The site on the secretion system chaperone SscA poses a problem of mixed chemistry: its helices and loops present nonpolar side chains among acidic and basic ones. A binder has to cover the greasy surface while leaving nearby charges either paired or open to water.

Target sequence: MTPPNENGRAQAVQLVQELLSMGASLSGLQGVDQNDLDQVYSYGYALFNRDDFDGARRVFYTLARIDHGSFAYWMALGLTLQRLGEHNEALFCFSRSAAIHLSDPRSSYLAGVSYLILGNEVYAKKAFSASVKWCGKRPEHQALRERAQRSLAGCDKGEVN

Starting minibinder, 89 residues: MTREQILELGRKLAEEIRRLYEDTMEELRRMDREVREARRKAPKTPKNEEYFDRVERMLERLKKNAETEEEILQWLLEQQVERKLREAS

In silico complex, binder last:
Amino acid sequence: MTPPNENGRAQAVQLVQELLSMGASLSGLQGVDQNDLDQVYSYGYALFNRDDFDGARRVFYTLARIDHGSFAYWMALGLTLQRLGEHNEALFCFSRSAAIHLSDPRSSYLAGVSYLILGNEVYAKKAFSASVKWCGKRPEHQALRERAQRSLAGCDKGEVN
Amino acid sequence: MTREQILELGRKLAEEIRRLYEDTMEELRRMDREVREARRKAPKTPKNEEYFDRVERMLERLKKNAETEEEILQWLLEQQVERKLREAS
């Protein structure tokens, strides 16, 4: 059908979609206690903080499959994938977290970081600009706003006119 | 719900979780076989080798994800069963 390169991408996307739908089906079986999920989430971050990013990935992937509407789980998975260098997969996670909480500036900022590492300066600038916009002038976002502004400025210096 | 009803539901759900794992692993092993066969047939260029390395790494990661997923789901189920048994006193 398509070149092997494109066939491999289509198969990978299909597999991820199938596994995600299986997780959604299990969460629909009722009765998963949020306190238990919070313990699993804490365990995932314990692994992350010990630099066991492969272990953290497995935990956060499972949580996102169980509750695919959770901003926190998609953010945690995306962050972990960034630390593993899997930036295309991280971008998918941040697109999901952004869709859940449109005005939270963290998703856009982290997407910008991954775009920049992938060499996509155009989308990196767009993502950092969106992060600055969503930060607004809110004090709780001041540090992120400053970081996003510095990152955006770095993209402008490197931009080819 | 009686204690017996809670335990029976727990057993059925544990079997469903195990079956999910087994089905997932069967799919991943099938895809692994397909990728390895495609690799054998493809010209051995640096581009193709990089592509197949990446896909095989992704499949290995997904196998490990499935293992951890089963462990986590079984643990969550055990917590639910224990909680319901306490409530049924």

The binder's second helix makes most of the starting contacts. All structures and outcomes here are computed, so each verdict on binding is a prediction from a modelled interface rather than a measurement. Each step changes the parent, the best design so far, and is compared with it.

## Step 1: K64L+L76E

On binder helix 2, Lys64 lies against target Arg58, and Leu76 nestles among target Val32, Asp36 and Leu37. The variant comes out far behind in the prediction and is dropped. It has no reliable bound arrangement. Putting a carboxylate beside nonpolar groups and an aspartate is a plausible cause, although the two changes are not separated.

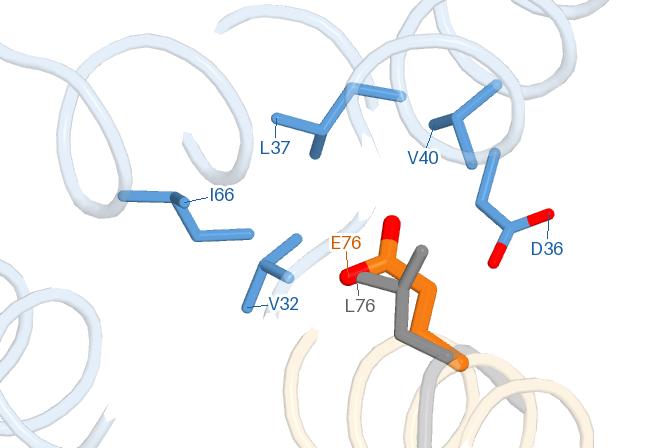
L76E laid onto the parent's pose near target Val32, Asp36 and Leu37, with the old side chain gray, the new one orange and target residues blue. Only one of the repeated predictions is pictured each time, with dashes for its possible hydrogen bonds; a bond that most other predictions lack is treated as absent in the text.

## Step 2: T68L+Q80L

Further changes to helix 2 replace Thr68, which rests on target Arg58, and Gln80, which grazes target Gly31, Val32, Asp33 and Asp36. The predicted effect is strongly negative, and the parent stays. The variant cannot be placed with confidence. Leucine may suit these partly polar surroundings poorly, but either change could be responsible.

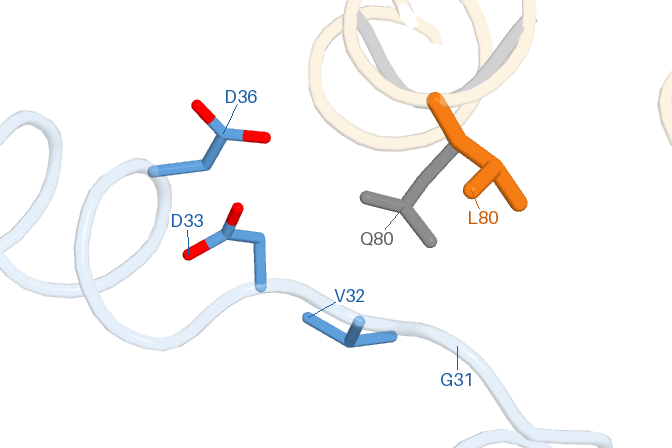
Q80L overlaid on the parent's pose beside target Gly31, Val32, Asp33 and Asp36.

## Step 3: R61Y+W75N

Binder Arg61 leans on target Arg57 despite their like charges, and forms salt bridges to target Glu86 and Glu89. Along the same helix, Trp75 covers target Asp36, Gln39 and Val40. The pair ranks far lower and is discarded, with no dependable complex to inspect. Lost charge pairing, lost aromatic surface or both may account for this.

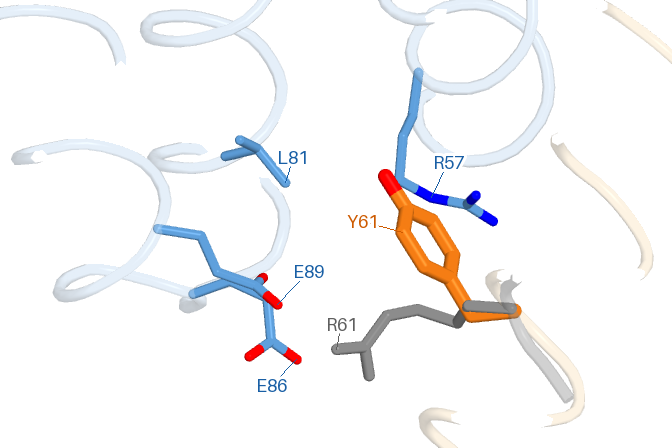
R61Y set onto the parent's pose among target Arg57, Glu86 and Glu89.

## Step 4: E69L

Glu69, midway along binder helix 2, touches target Thr62 and makes a salt bridge with target Arg65. Leucine is predicted to impair binding severely, so glutamate stays. The variant's docking is uncertain, but a hydrocarbon side chain would presumably leave the arginine without its countercharge.

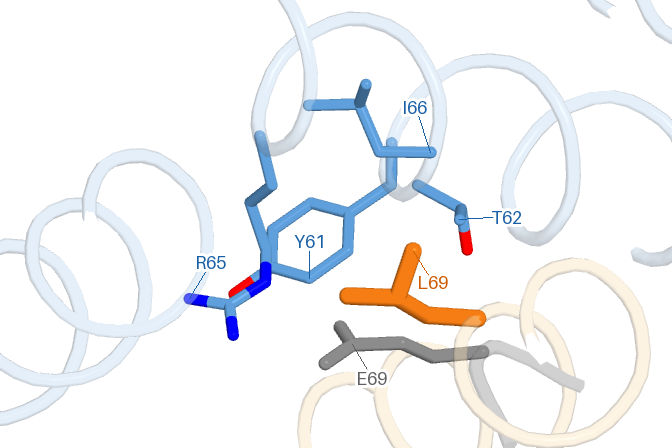
E69L superimposed on the parent's pose near target Thr62 and Arg65.

## Step 5: R83Q

Near the end of binder helix 2, Arg83 pairs with target Asp33 and Asp36. Glutamine comes out far behind in the prediction and is not kept. No trustworthy pose emerges. A neutral amide can hydrogen-bond, but probably cannot replace a positive charge beside these aspartates.

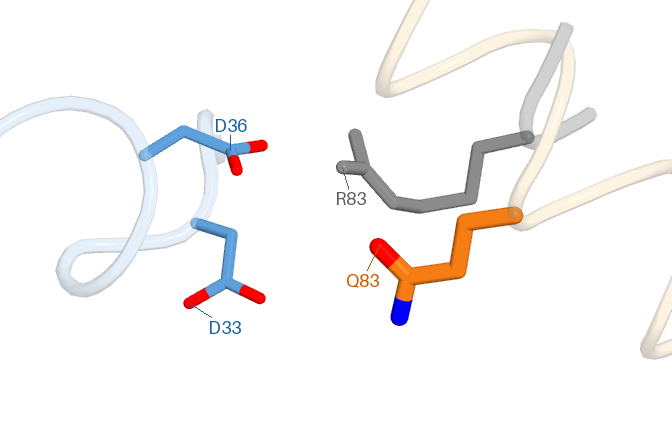
R83Q with target Asp33 and Asp36.

## Step 6: L20Q

Leu20, on binder helix 1, sits against target Leu26. The variant ranks about level with the parent, which is retained. Gln20 only brushes that leucine, suggesting that the original nonpolar contact contributes little.

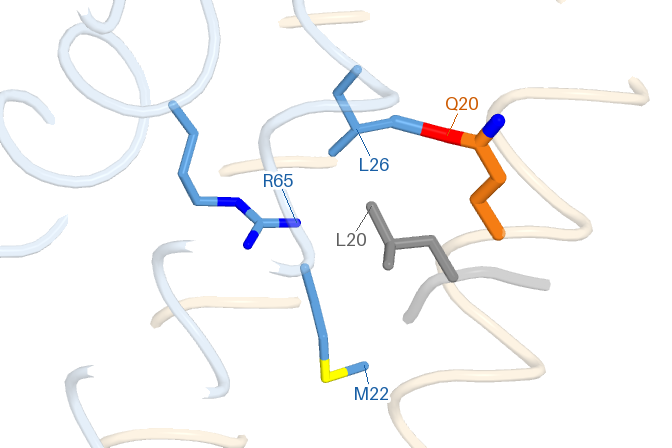
L20Q near target Met22, Leu26 and Arg65.

## Step 7: M31N+T68Q

Binder Met31, on helix 1, meets target Leu15, while binder Thr68 meets target Arg58. Together the changes are predicted to impair binding greatly, and neither is kept. The binder's placement is unresolved. A short, polar asparagine could give up useful nonpolar packing, though the longer side chain at position 68 might also be at fault.

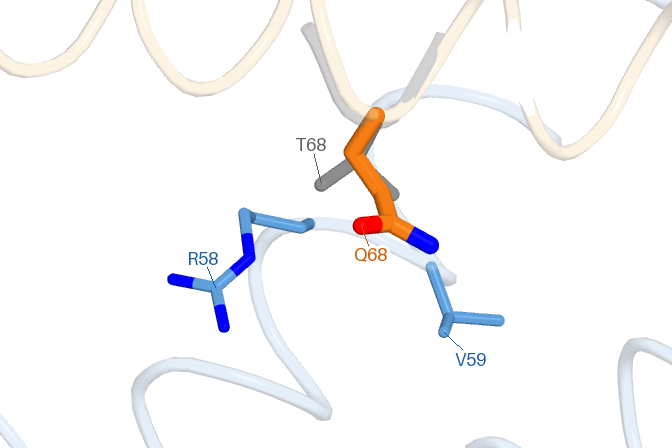
T68Q beside target Arg58 and Val59.

## Step 8: L28M

Leu28 on binder helix 1 has no consistent contact with the target. The predicted effect is neutral, and the parent stands. Met28 skims target Leu19 and the binder shifts: its Met31, Tyr51 and Val55 gain contacts with target Leu19, Arg9 and Ala12, respectively, while its Tyr51 and Met58 leave target Pro4 and Ala12. These gains and losses may cancel.

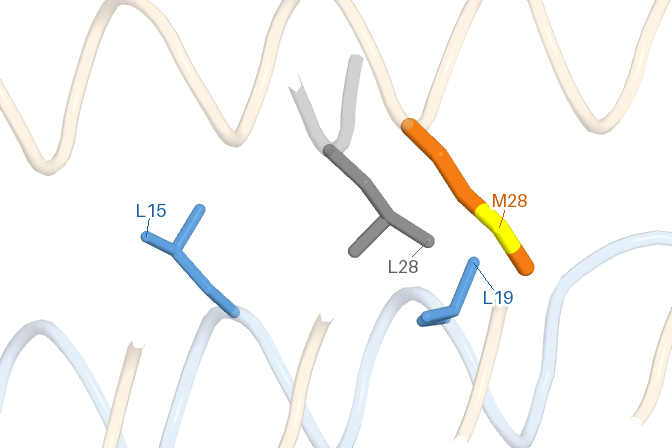
L28M near target Leu15 and Leu19.

## Step 9: E69Q

Binder Glu69, the neighbor of target Thr62 and partner of target Arg65, becomes an amide of nearly the same shape. It ranks lower and is set aside. The pose is again unreliable, though the setback is smaller than with leucine. Polarity may therefore compensate in part, with the negative charge still preferred.

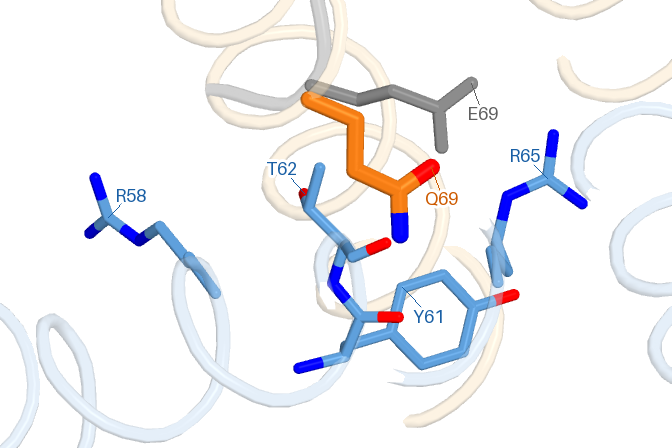
E69Q laid over the parent's pose near target Tyr61, Thr62 and Arg65.

## Step 10: T68D+E69N

Binder Thr68 contacts target Arg58, and the adjacent Glu69 contacts target Thr62 and Arg65. The predicted effect of changing both is strongly negative, leaving the parent in place. No convincing complex is found. Moving the acid one position along apparently fails to replace the salt bridge, and Asp68 may carry a cost of its own.

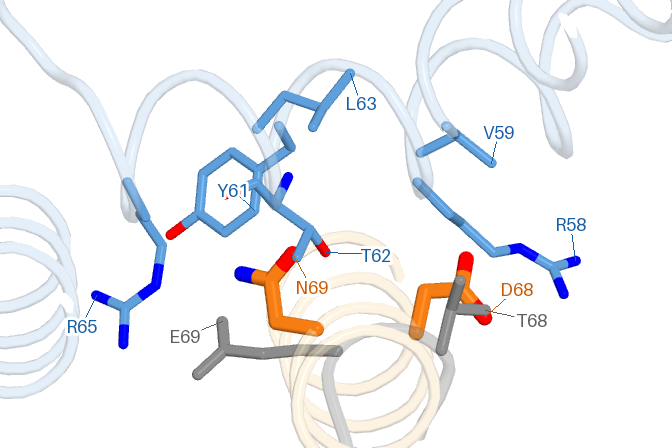
T68D+E69N overlaid on the parent's pose near target Arg58, Thr62 and Arg65.

## Step 11: W75V

Binder Trp75 spreads its ring over target Asp36, Gln39 and Val40. Valine ranks far lower and is rejected. Its contacts cannot be read with confidence. Nonpolar character alone seems insufficient: valine has much less reach than tryptophan and is also less favorable in a helix.

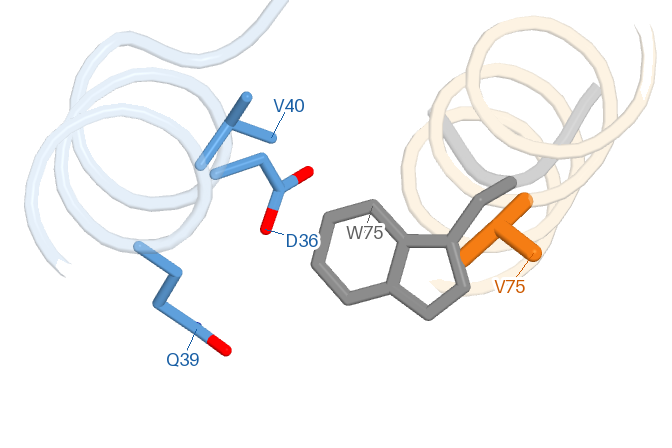
W75V placed on the parent's pose against target Asp36, Gln39 and Val40.

## Step 12: E27R

Glu27 on binder helix 1 makes no lasting target contact. Reversing its charge is predicted to improve binding substantially, and this variant becomes the parent. Arg27 forms a salt bridge with target Glu18. The gain probably comes from putting a long, positive side chain where one acid previously lay near another.

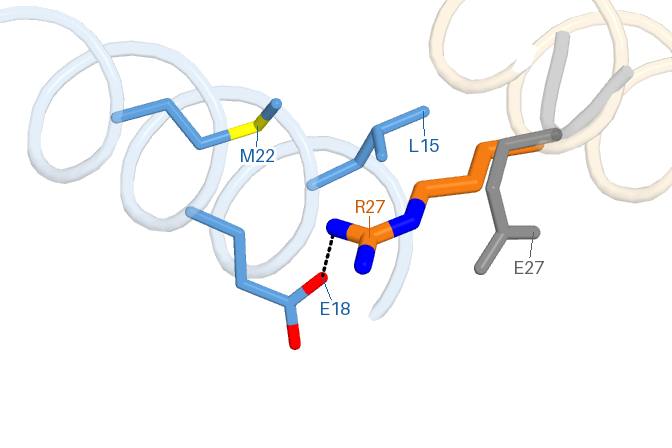
E27R with target Leu15, Glu18 and Met22.

## Step 13: R61K+Q79T

In the new parent, binder Arg61 bridges target Glu86 and Glu89 and meets target Arg57 through packing and a backbone hydrogen bond. Binder Gln79 touches target Asp36. The variant comes out behind in the prediction and is dropped. Thr79 keeps its contact, whereas Lys61 still reaches target Arg57 and Glu86 but loses the hydrogen bond and the Glu89 bridge. Arginine's broad guanidinium group may span the acids better, although Q79T could contribute.

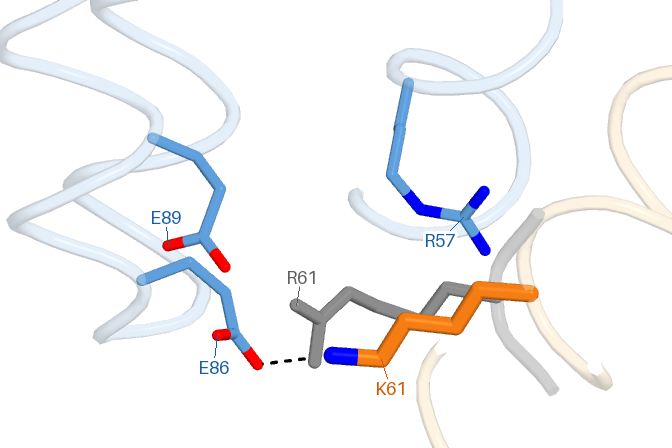
R61K among target Arg57, Glu86 and Glu89.

## Step 14: L73F

Leu73 on binder helix 2 fits against target Leu26 and Ile66. The predicted effect is negative, so leucine remains. Phe73 retains both neighbors, but the binder moves. Its Thr68 gains a hydrogen bond to target Arg58 and its Lys64 moves away from that like charge, while its Arg61 and Leu62 lose packing against target Glu86 and Tyr61, respectively. The bulkier ring may disturb the fit along the helix.

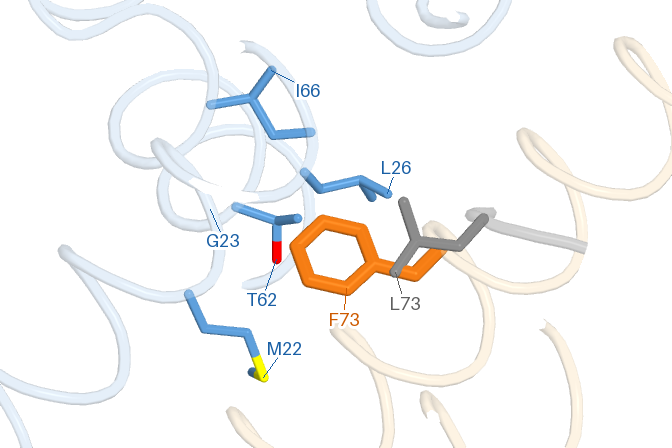
L73F near target Leu26, Thr62 and Ile66.

## Step 15: R19K

Arg19 on binder helix 1 has no regular partner on the target. Lysine comes out roughly even in the prediction and is not adopted. It finds no partner either, as might be expected of a swap that preserves charge outside the contact surface.

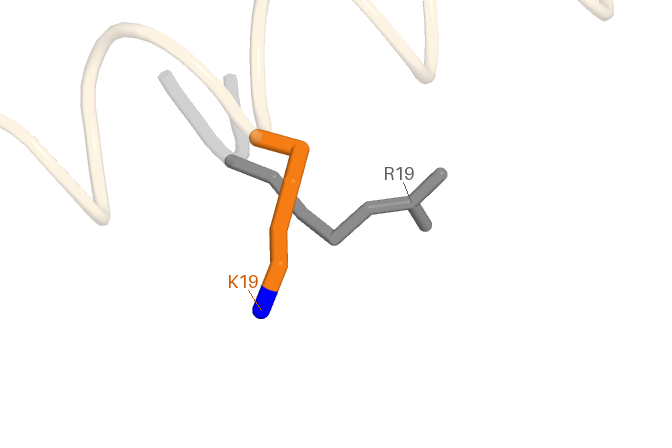
R19K, with no target residue near enough to draw.

## Step 16: R57N

The binder's own Arg57, on helix 2, only just reaches target Glu86. Predicted binding is essentially unchanged, and the parent is kept. Asn57 has no stable contact, while binder Leu20 and Met58 pick up target Gly23 and Glu89. The bridge from binder Arg27 to target Glu18 disappears, so either the new packing compensates or the benefit of E27R goes beyond that pairing.

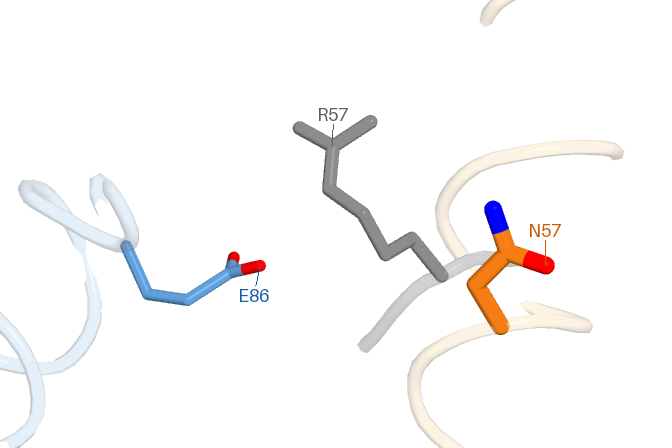
R57N beside target Glu86.

## Step 17: L13E+K41Q

Neither Leu13 nor Lys41, both on binder helix 1, contacts the target consistently. The variant ranks higher and becomes the parent, carrying both changes forward. Glu13 hydrogen-bonds to the backbone of target Ser27 and Gly28, while Gln41 remains unengaged. A carboxylate suits exposed backbone NH groups in a loop, making L13E the likelier contributor, though it is not tested alone.

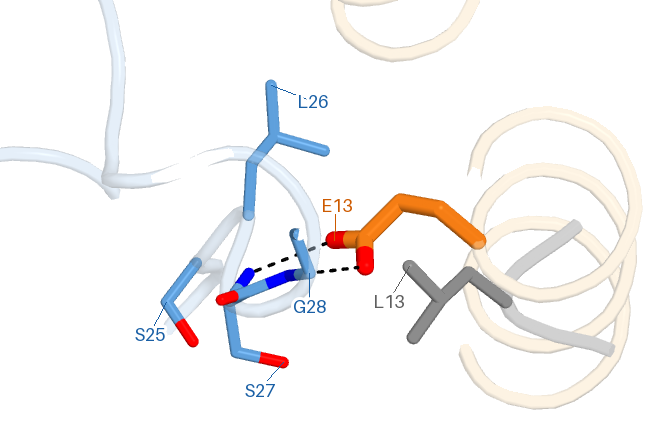
L13E beside target Ser25, Leu26, Ser27 and Gly28.

## Step 18: L59I

Leu59 on binder helix 2 lies against target Leu15 in this parent. Isoleucine ranks about the same and is not carried forward. That contact fades, as do those of binder Leu28 with target Leu19 and binder Tyr51 with target Pro4. The contacts do not explain why these losses are tolerated.

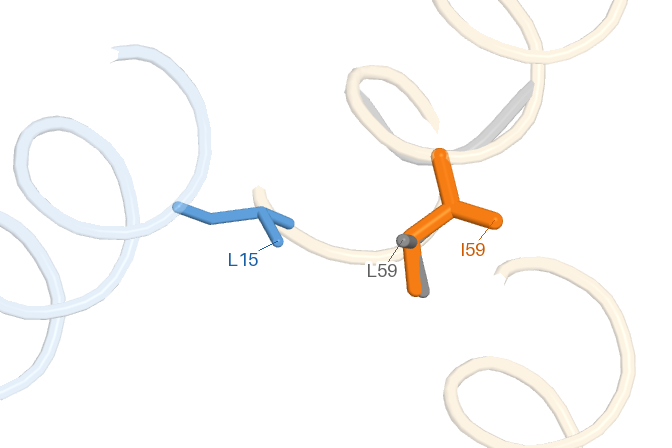
L59I next to target Leu15.

## The resulting design

The best design is the step 17 variant, E27R+L13E+K41Q relative to the start. It comes out far ahead of the starting binder in the prediction, with a confidently modelled interface.

Final sequence: MTREQILELGRKEAEEIRRLYEDTMERLRRMDREVREARRQAPKTPKNEEYFDRVERMLERLKKNAETEEEILQWLLEQQVERKLREAS

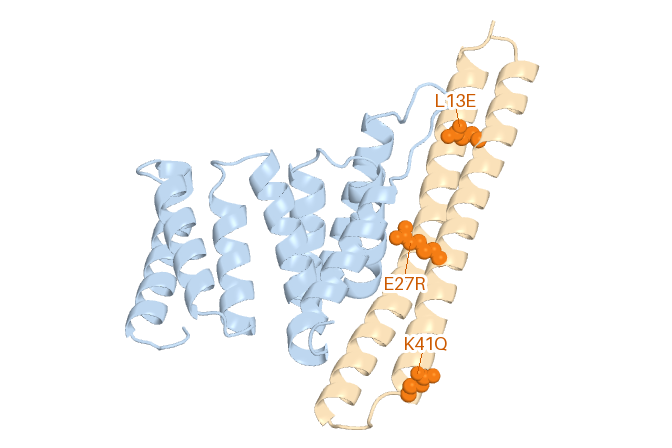
The whole final complex, with the target pale blue, the binder pale orange and the side chains changed from the start as orange spheres.

## What this target wants

The predictions favor a helix 2 that matches the target's charges. The clearest cases are binder Glu69 opposite target Arg65 and binder Arg83 opposite target Asp33 and Asp36. Binder Arg61 appears to suit target Glu86 and Glu89, though that evidence comes from paired changes.

Between these charges, the models favor a broad ring at binder position 75 and leucine over phenylalanine at 73. Binder Leu76 and the untested Ile72 supply further nonpolar packing. On helix 1, they favor arginine at 27 near target Glu18, and probably glutamate at 13 against the target's loop backbone. The swaps tried at binder positions 19, 20, 28, 57 and 59 make little predicted difference.

The predictions argue against neutralizing binder position 69 or 83, shrinking 75 or enlarging 73. Less certainly, they also discourage replacing binder Thr68 or putting an acid at 76.